# Designing a minibinder for the toxin RelE

This site on RelE, an addiction module toxin from Bacteroidales, poses a problem of mixed chemistry. Oily and aromatic side chains lie among charged residues and exposed backbone, so a binder has to cover nonpolar surface while compensating any polar groups it takes away from water.

Target sequence: MKATSKKDNDIRELYFSDEFVKFYDMLQDKVKAKFEHTMDVIRTEYVLSTKFVKHLENTDLYEMRVSVSTNEYRTILFAVDDDNIILSKKILLLNGFLKKSTKDYNKQIKIAERILKDFEL

The 89-residue starting minibinder: MSKYFNRVRGRVDDHKKLIIVVDLKRENLDEEELERLVERAREFMRERGLDADVHVSEDFLVIVTKQNVVFESDEEHERFLEELAEYLR

Computed backbone of the complex, before any changes:
């Protein structure tokens, strides 16, 4: 897990898993720019709208949402300091993917849970 | 016990802003009741001289102060949250 850069106005710190970094590094620059914007929203905004972040029902996880053209990208998040992401200072970015189907999404949630378990142990 | 929410939590962050989250029982709230709860939260803060943004996000009512808040003790902080919970009940 790697801490990202921190600026004076940041209220949250984002930490990237190796799997997220590998995913991020393969994105086109246009997509990276949208990811950077959304990550800056998470770093700086007290209230996070469902446009950017949504709780995953029946889990302790959240999804970060990035839309570029017709593509819907997701990143699974874990709030370290509180079960409510709004109250958490530290956020882990576990895995990122292009949303294709509900079945693929469920596989990505299982991957995220495995990544999280590795961090916690 | 409130039929409208489960708990009230908060913290003061590194920028000395008070952030409060109310875990709503959305199944027990229609739009009018939700708007009333939001207005009561604003009123609670105004009565205490606090300018605050109040938002609803999914199943949460979120209150964030615009000015710095400093509690002299954890007990004072906890009492403030308990008073808010009673006011919203």
């Amino acid at each position: 897990m790697k801490a990202t850069s921190k600026k004076d106005n940041d209220i949250r710190e984002l930490y990237f898993s190796d799997e997220f970094v590998k995913f991020y590094d393969m994105l086109q620059d246009k997509v990276k720019a949208k990811f950077e914007h959304t990550m800056d929203v998470i770093r700086t905004e007290y209230v996070l709208s469902t446009k950017f972040v949504k709780h995953l029902e029946n889990t302790d996880l959240y999804e970060m949402r990035v839309s570029v053209s017709t593509n819907e990208y997701r990143t699974i998040l874990f709030a370290v300091d509180d079960d409510n992401i709004i109250l958490s200072k530290k956020i882990l970015l576990l895995n990122g993917f292009l949303k294709k189907s509900t079945k693929d999404y469920n596989k990505q949630i299982k991957i995220a849970e495995r990544i999280l378990k590795d961090f916690e142990l | 016990m409130s039929k409208y929410f489960n708990r009230v939590r908060g913290r003061v962050d590194d920028h000395k802003k008070l952030i409060i989250v109310v875990d709503l029982k959305r199944e027990n709230l229609d739009e009018e009741e939700l708007e009333r709860l939001v207005e009561r939260a604003r009123e609670f803060m105004r009565e205490r001289g606090l300018d605050a943004d109040v938002h609803v996000s999914e199943d949460f009512l979120v209150i964030v102060t615009k000015q710095n808040v400093v509690f002299e003790s954890d007990e004072e902080h906890e009492r403030f949250l308990e008073e808010l919970a009673e006011y919203l009940r």

All structures and effects on binding here are computed predictions, not measurements. Each mutant is built on the running best and compared with it, and every change is in the binder.

## The first and fourth strands

Problem: Does the mutant with Arg9 to Lys and Val38 to Ile hold the target more tightly?

Solution: The prediction is yes. On the first strand, Lys9 keeps arginine's salt bridges to target Asp82 and Asp83 and still rests against target Leu87. Position 38, in the first helix, has no lasting target contact either way. The contacts do not explain the gain, and neither change can be credited alone. Both carry forward.

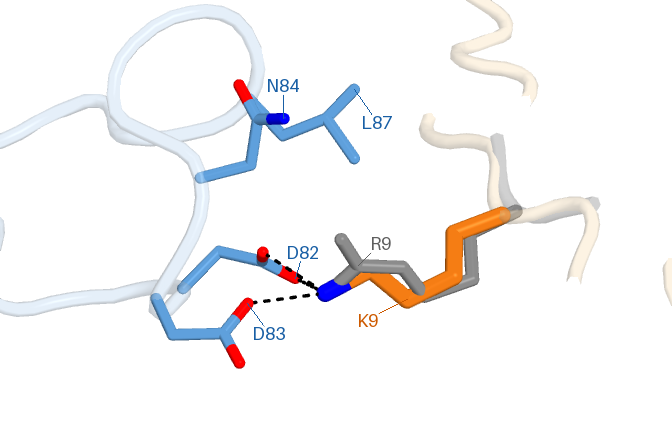
Arg9 to Lys near target Asp82, Asp83 and Leu87, with the old side chain gray, the new one orange and target residues blue. Only one of the repeated predictions is pictured each time, with dashes for its possible hydrogen bonds; some don't hold up in repeat predictions, and the text doesn't count them.

Problem: How do Arg11 to Met and Phe60 to Val affect the favourability of binding?

Solution: It is predicted to stay about the same. On the first strand, Met11 settles against target Leu87, which arginine only grazed. On the fourth, the smaller Val60 nearly loses phenylalanine's contact with target Asn84, which binder Val21 now meets. Gains and losses may cancel, and the running best stands.

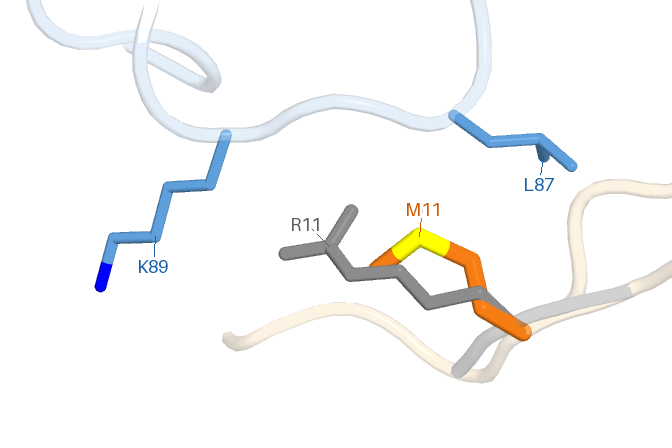
Arg11 to Met beside target Leu87 and Lys89.

Problem: Rate Asp13 to Ile with Val64 to Tyr: does the pair help, hurt or make no difference?

Solution: It hurts predicted binding badly and is dropped. Binder Asp13, on the first strand, hydrogen-bonds to target Tyr46, and Val64, on the fourth, leans on the same residue. The mutant cannot be placed reliably, so its contacts are unknown. A lost hydrogen bond and crowding by the new ring are both plausible causes.

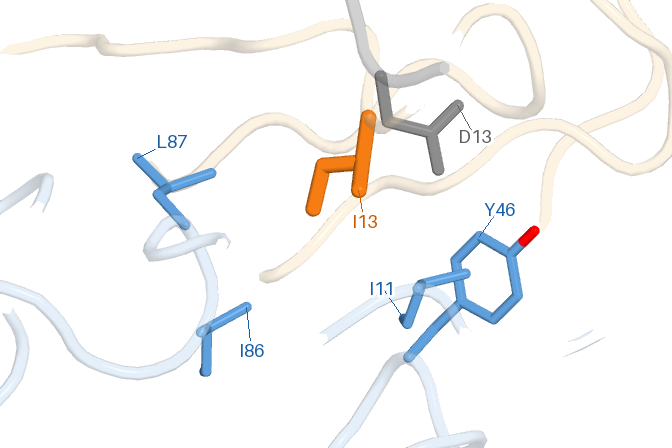
Asp13 to Ile with target Ile11, Tyr46, Ile86 and Leu87.

Problem: Could Asp13 to Ile with Phe60 to Trp weaken the interaction?

Solution: Yes, weaker binding is predicted, and the mutant is dropped. Trp60 reaches beyond target Asn84 to Tyr62 and Ile86. Ile13, whose side chain cannot hydrogen-bond, leaves target Tyr46 for Ile11 and Lys89. Binder His15 and Ser57 also lose their bonds to the backbone of target Asp10 and Leu48, suggesting that the interface shifts.

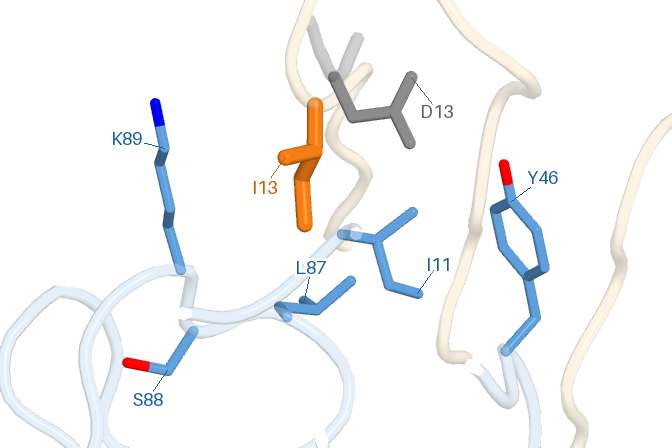
Asp13 to Ile among target Ile11, Tyr46, Leu87 and Lys89.

Problem: What is the binding outcome of Val64 to Leu alone?

Solution: No meaningful shift is predicted, so valine stays. Both side chains lie against target Tyr46, which apparently accepts either aliphatic partner.

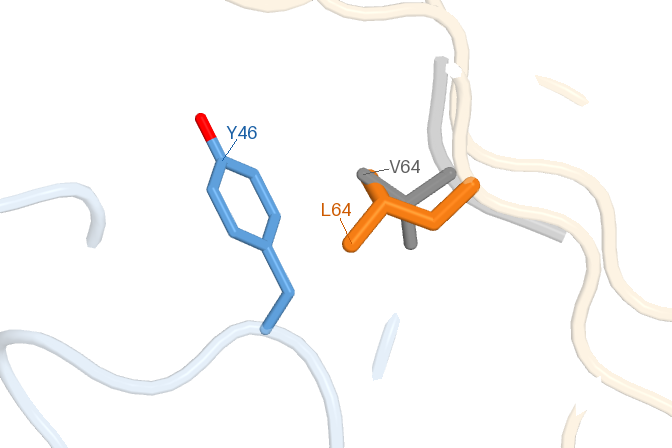
Val64 to Leu beside target Tyr46.

Problem: Is Asp13 to Ala with Phe60 to Arg favourable or unfavourable for binding?

Solution: Strongly unfavourable, as modelled, and neither is kept. Ala13 gives up target Tyr46 for Ile11, while Arg60 still touches target Asn84. Binder His15 and Ser57 again lose their bonds to the target backbone, and binder Val62 parts from target Val47. The missing bond to Tyr46 is a recurring suspect, though the new charge may also cost something.

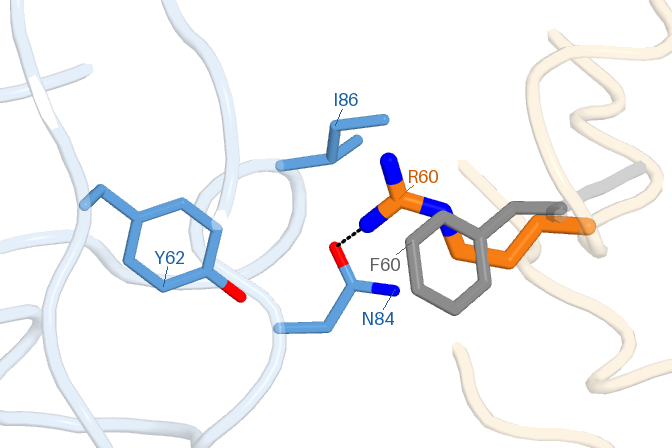
Phe60 to Arg near target Tyr62, Asn84 and Ile86.

Problem: Does the mutant with Arg7 to Lys and His77 to Leu grip more tightly?

Solution: Seemingly not; its predicted grip is similar, and the running best stands. Lys7, on the first strand, loses arginine's salt bridge to target Asp83, suggesting that this bridge contributes little. Position 77, in the second helix, makes no persistent target contact before or after.

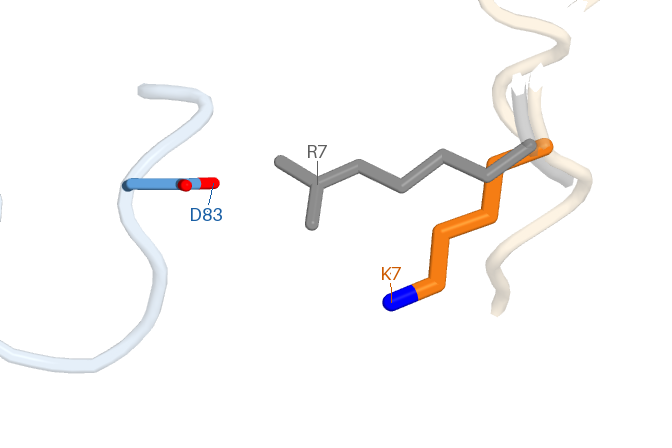
Arg7 to Lys near target Asp83.

Problem: How does Phe60 to Trp alone affect the favourability of binding?

Solution: It goes up in the prediction, and Trp60 joins the running best. Where phenylalanine met only target Asn84, the larger indole also covers target Tyr62, Ile85 and Ile86, probably burying more nonpolar surface. Binder Glu58 gains a hydrogen bond to the backbone of target His55. This result points to Ile13 as the liability in the earlier mutant containing Trp60.

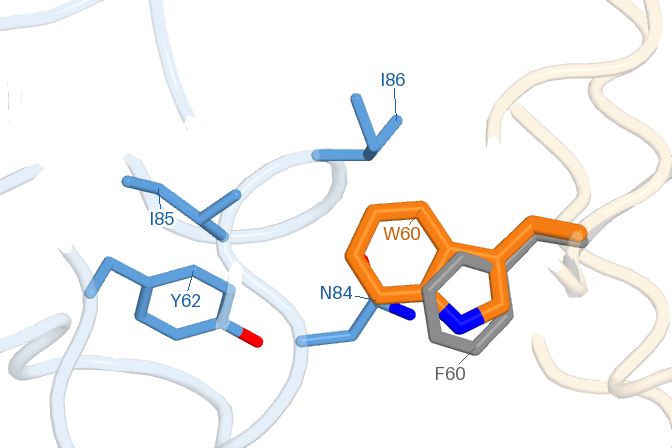
Phe60 to Trp among target Tyr62, Asn84, Ile85 and Ile86.

## Around the third strand and its loop

Problem: Do Arg11 to Lys and Glu58 to Asp help, hurt or leave binding alone?

Solution: They are predicted to be neutral and are not kept. Lys11 preserves the hydrogen bond that Arg11 makes in the running best to the backbone of target Leu87. In the loop, Asp58 keeps glutamate's contacts with target Thr50 and His55 and adds a salt bridge to target Lys54. That bridge may only just repay the cost of shedding water.

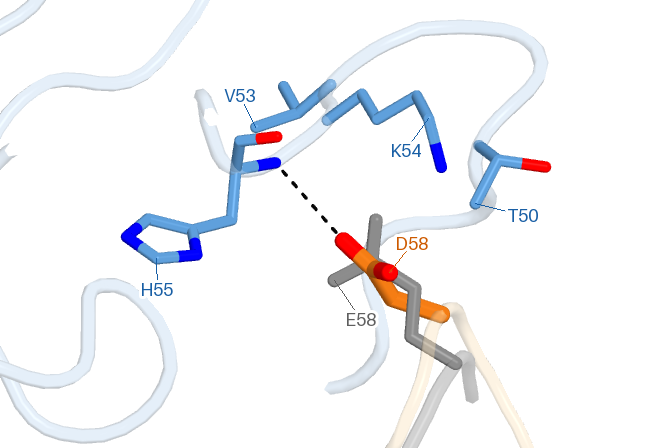
Glu58 to Asp near target Thr50, Val53, Lys54 and His55.

Problem: Could Ser57 to Thr with Glu58 to Gln weaken the interaction?

Solution: Unlikely; it is expected to strengthen, and both changes carry forward. On the third strand, Thr57 keeps serine's bond to the backbone of target Leu48 and, with an extra methyl group, now touches target Val47. Gln58 retains glutamate's contacts, meets target Lys54 and adds a bond to the backbone of target Val53. An amide both donates and accepts hydrogen bonds, which may suit exposed backbone, but either change could supply the gain.

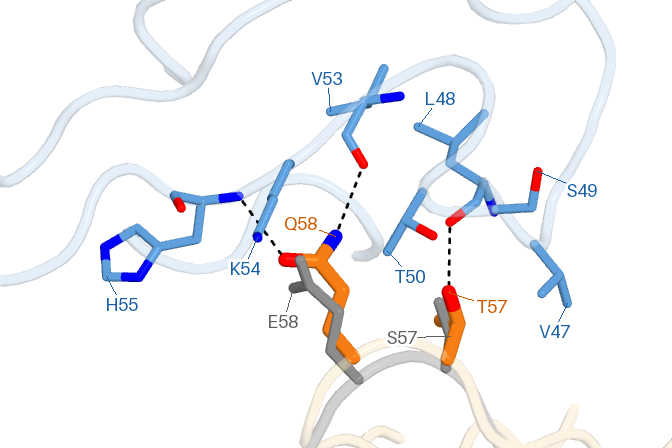
Ser57 to Thr and Glu58 to Gln along target Val47, Leu48, Thr50, Val53, Lys54 and His55.

Problem: What do Asp51 to Glu and His55 to Glu do to binding?

Solution: Little, by the prediction, so neither is kept. Binder position 51, in a loop, has no stable target contact in either form. On the third strand, Glu55 touches target Val47 as histidine did, so that contact apparently needs no ring.

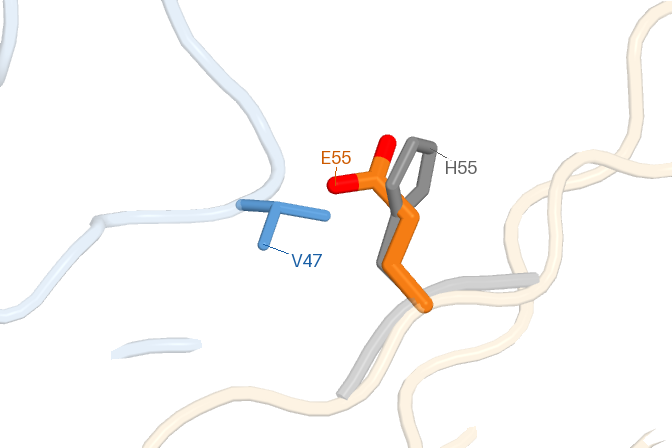
Binder His55 to Glu beside target Val47.

## The sheet and loop around target Tyr46 and Leu87

Problem: Is Asp13 to Pro with Val64 to Leu favourable or unfavourable?

Solution: Highly unfavourable for predicted binding, and the mutant is dropped. Both new residues touch target Tyr46, but the hydrogen bond from position 13 is gone. Binder Asp14 loses its salt bridge to target Lys89, and binder Arg11 moves near the like-charged target Arg12. Since Leu64 was neutral earlier, proline is the likely cause, perhaps also by distorting the strand.

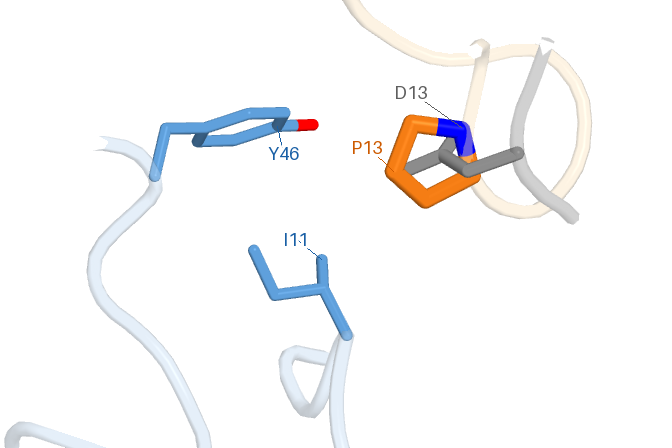
Asp13 to Pro beside target Ile11 and Tyr46.

Problem: Does the mutant with Asp14 to Thr and Ile19 to Gln hold on more tightly?

Solution: Seemingly not; its modelled grip loosens greatly, and it is dropped. In the loop, Thr14 forfeits the salt bridge to target Lys89 and only brushes target Asp10 and Ile11. On the second strand, Ile19 spanned target Tyr46 and Leu87, whereas polar Gln19 meets only Tyr46. Either loss could matter.

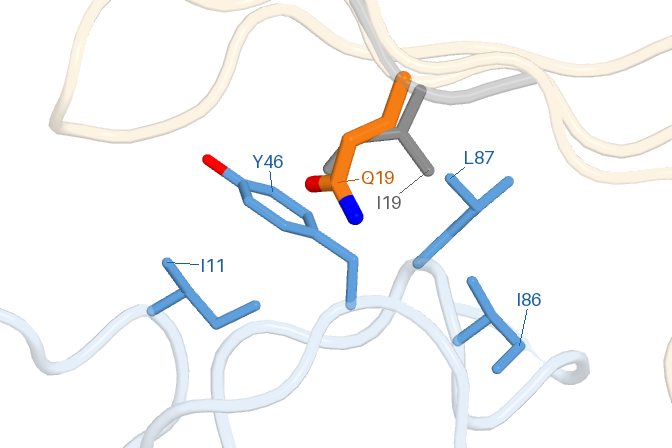
Ile19 to Gln among target Ile11, Tyr46, Ile86 and Leu87.

Problem: How do Gly10 to Tyr and Val64 to Leu affect the favourability of binding?

Solution: It is computed to go down, and the running best stands. On the first strand, Tyr10 merely skims target Leu87, as glycine did, and Leu64 stays against target Tyr46. Binder His15 and Val21 lose contact with target Asn9 and Asn84, respectively. Given the earlier tolerance of Leu64, the tyrosine probably disturbs how the sheet sits.

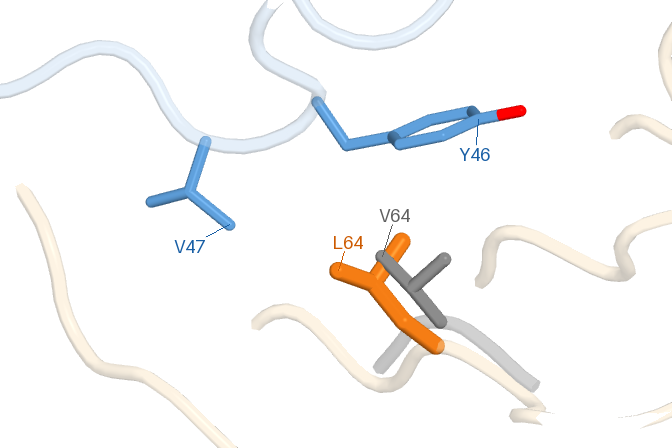
Val64 to Leu near target Tyr46 and Val47.

Problem: Rate Gly10 to Glu with Asp14 to Leu: helpful, harmful or neutral?

Solution: Very harmful to predicted binding, so neither is kept. Glu10 hardly reaches target Leu87, and Leu14 trades the bridge to target Lys89 for glancing contact with target Lys6 and Asp10. Binder His15 lets go of target Asn9 and Asp10. Both mutants lacking Asp14 fare badly, suggesting that its charge anchors the loop, although neither isolates it.

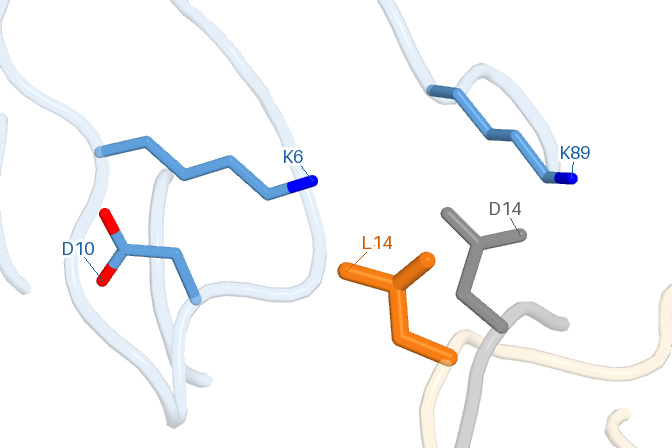
Asp14 to Leu near target Lys6, Asp10 and Lys89.

Problem: Could Asp13 to Asn with Ile19 to Val weaken the interaction?

Solution: Unlikely; it is predicted to stay similar, and the running best stands. Val19 still spans target Tyr46 and Leu87, and Asn13 preserves the hydrogen bond to that tyrosine. Set beside isoleucine, alanine and proline, this suggests that position 13 needs hydrogen bonding more than charge.

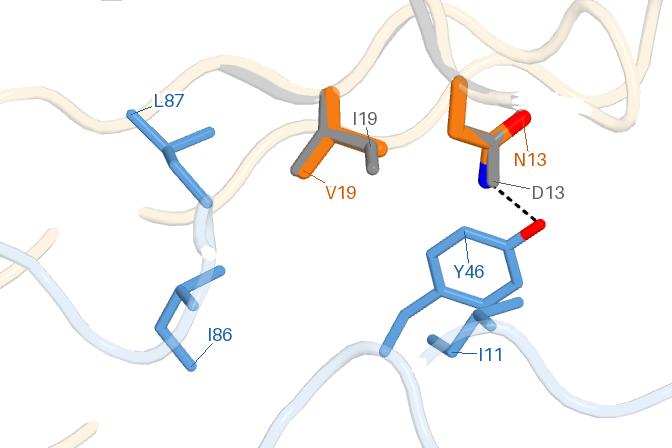
Asp13 to Asn and Ile19 to Val with target Ile11, Tyr46, Ile86 and Leu87.

Problem: What is the binding outcome of Val62 to Lys with Val64 to Thr?

Solution: A large predicted reduction, and both are dropped. On the fourth strand, Val62 covers target Val47 and Ile86, while Val64 meets target Tyr46. The mutant yields no trustworthy bound arrangement. Placing a charge and a hydroxyl against this nonpolar surface is probably costly, though their shares cannot be separated.

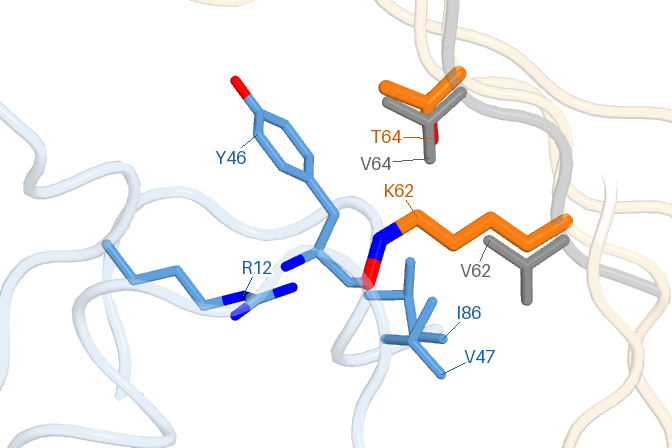
Val62 to Lys and Val64 to Thr with target Arg12, Tyr46, Val47 and Ile86.

## The whole interface

The overall best combines Arg9 to Lys, Val38 to Ile, Ser57 to Thr, Glu58 to Gln and Phe60 to Trp. Its interface is confidently modelled, and its predicted binding is far better than the starting design's.

Final sequence: MSKYFNRVKGRVDDHKKLIIVVDLKRENLDEEELERLIERAREFMRERGLDADVHVTQDWLVIVTKQNVVFESDEEHERFLEELAEYLR

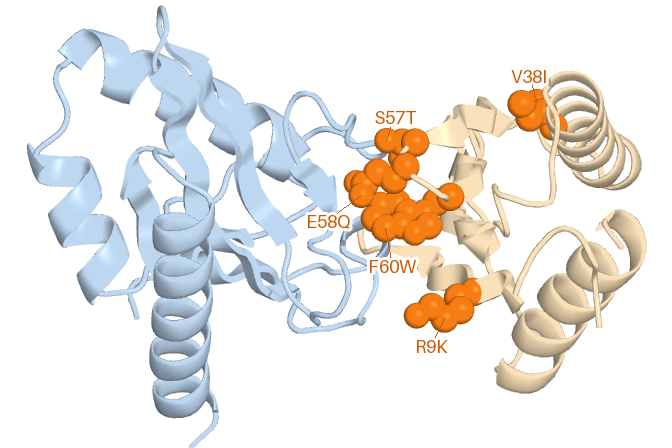
The final complex, with the target pale blue, the binder pale orange and side chains that differ from the start as orange spheres.

The predictions favour a nonpolar sheet face, with aliphatic residues at binder positions 19, 21, 62 and 64 covering target Tyr46, Val47, Ile86 and Leu87. Tryptophan at binder position 60, the only gain traced to a single change, extends that cover to target Tyr62 and Ile85.

Around this face, they favour a binder with Asp or Asn at 13 to hydrogen-bond to target Tyr46, Asp at 14 to pair with target Lys89, and Thr57 with Gln58 along the target backbone. Binder Lys9 faces target Asp82 and Asp83, while binder positions 7, 11 and 55 appear more tolerant.

With the caution that these changes came in pairs, the predictions argue against polar or charged replacements on the nonpolar face, losing the hydrogen bond at 13 or the acid at 14, and replacing binder Gly10 with a large side chain.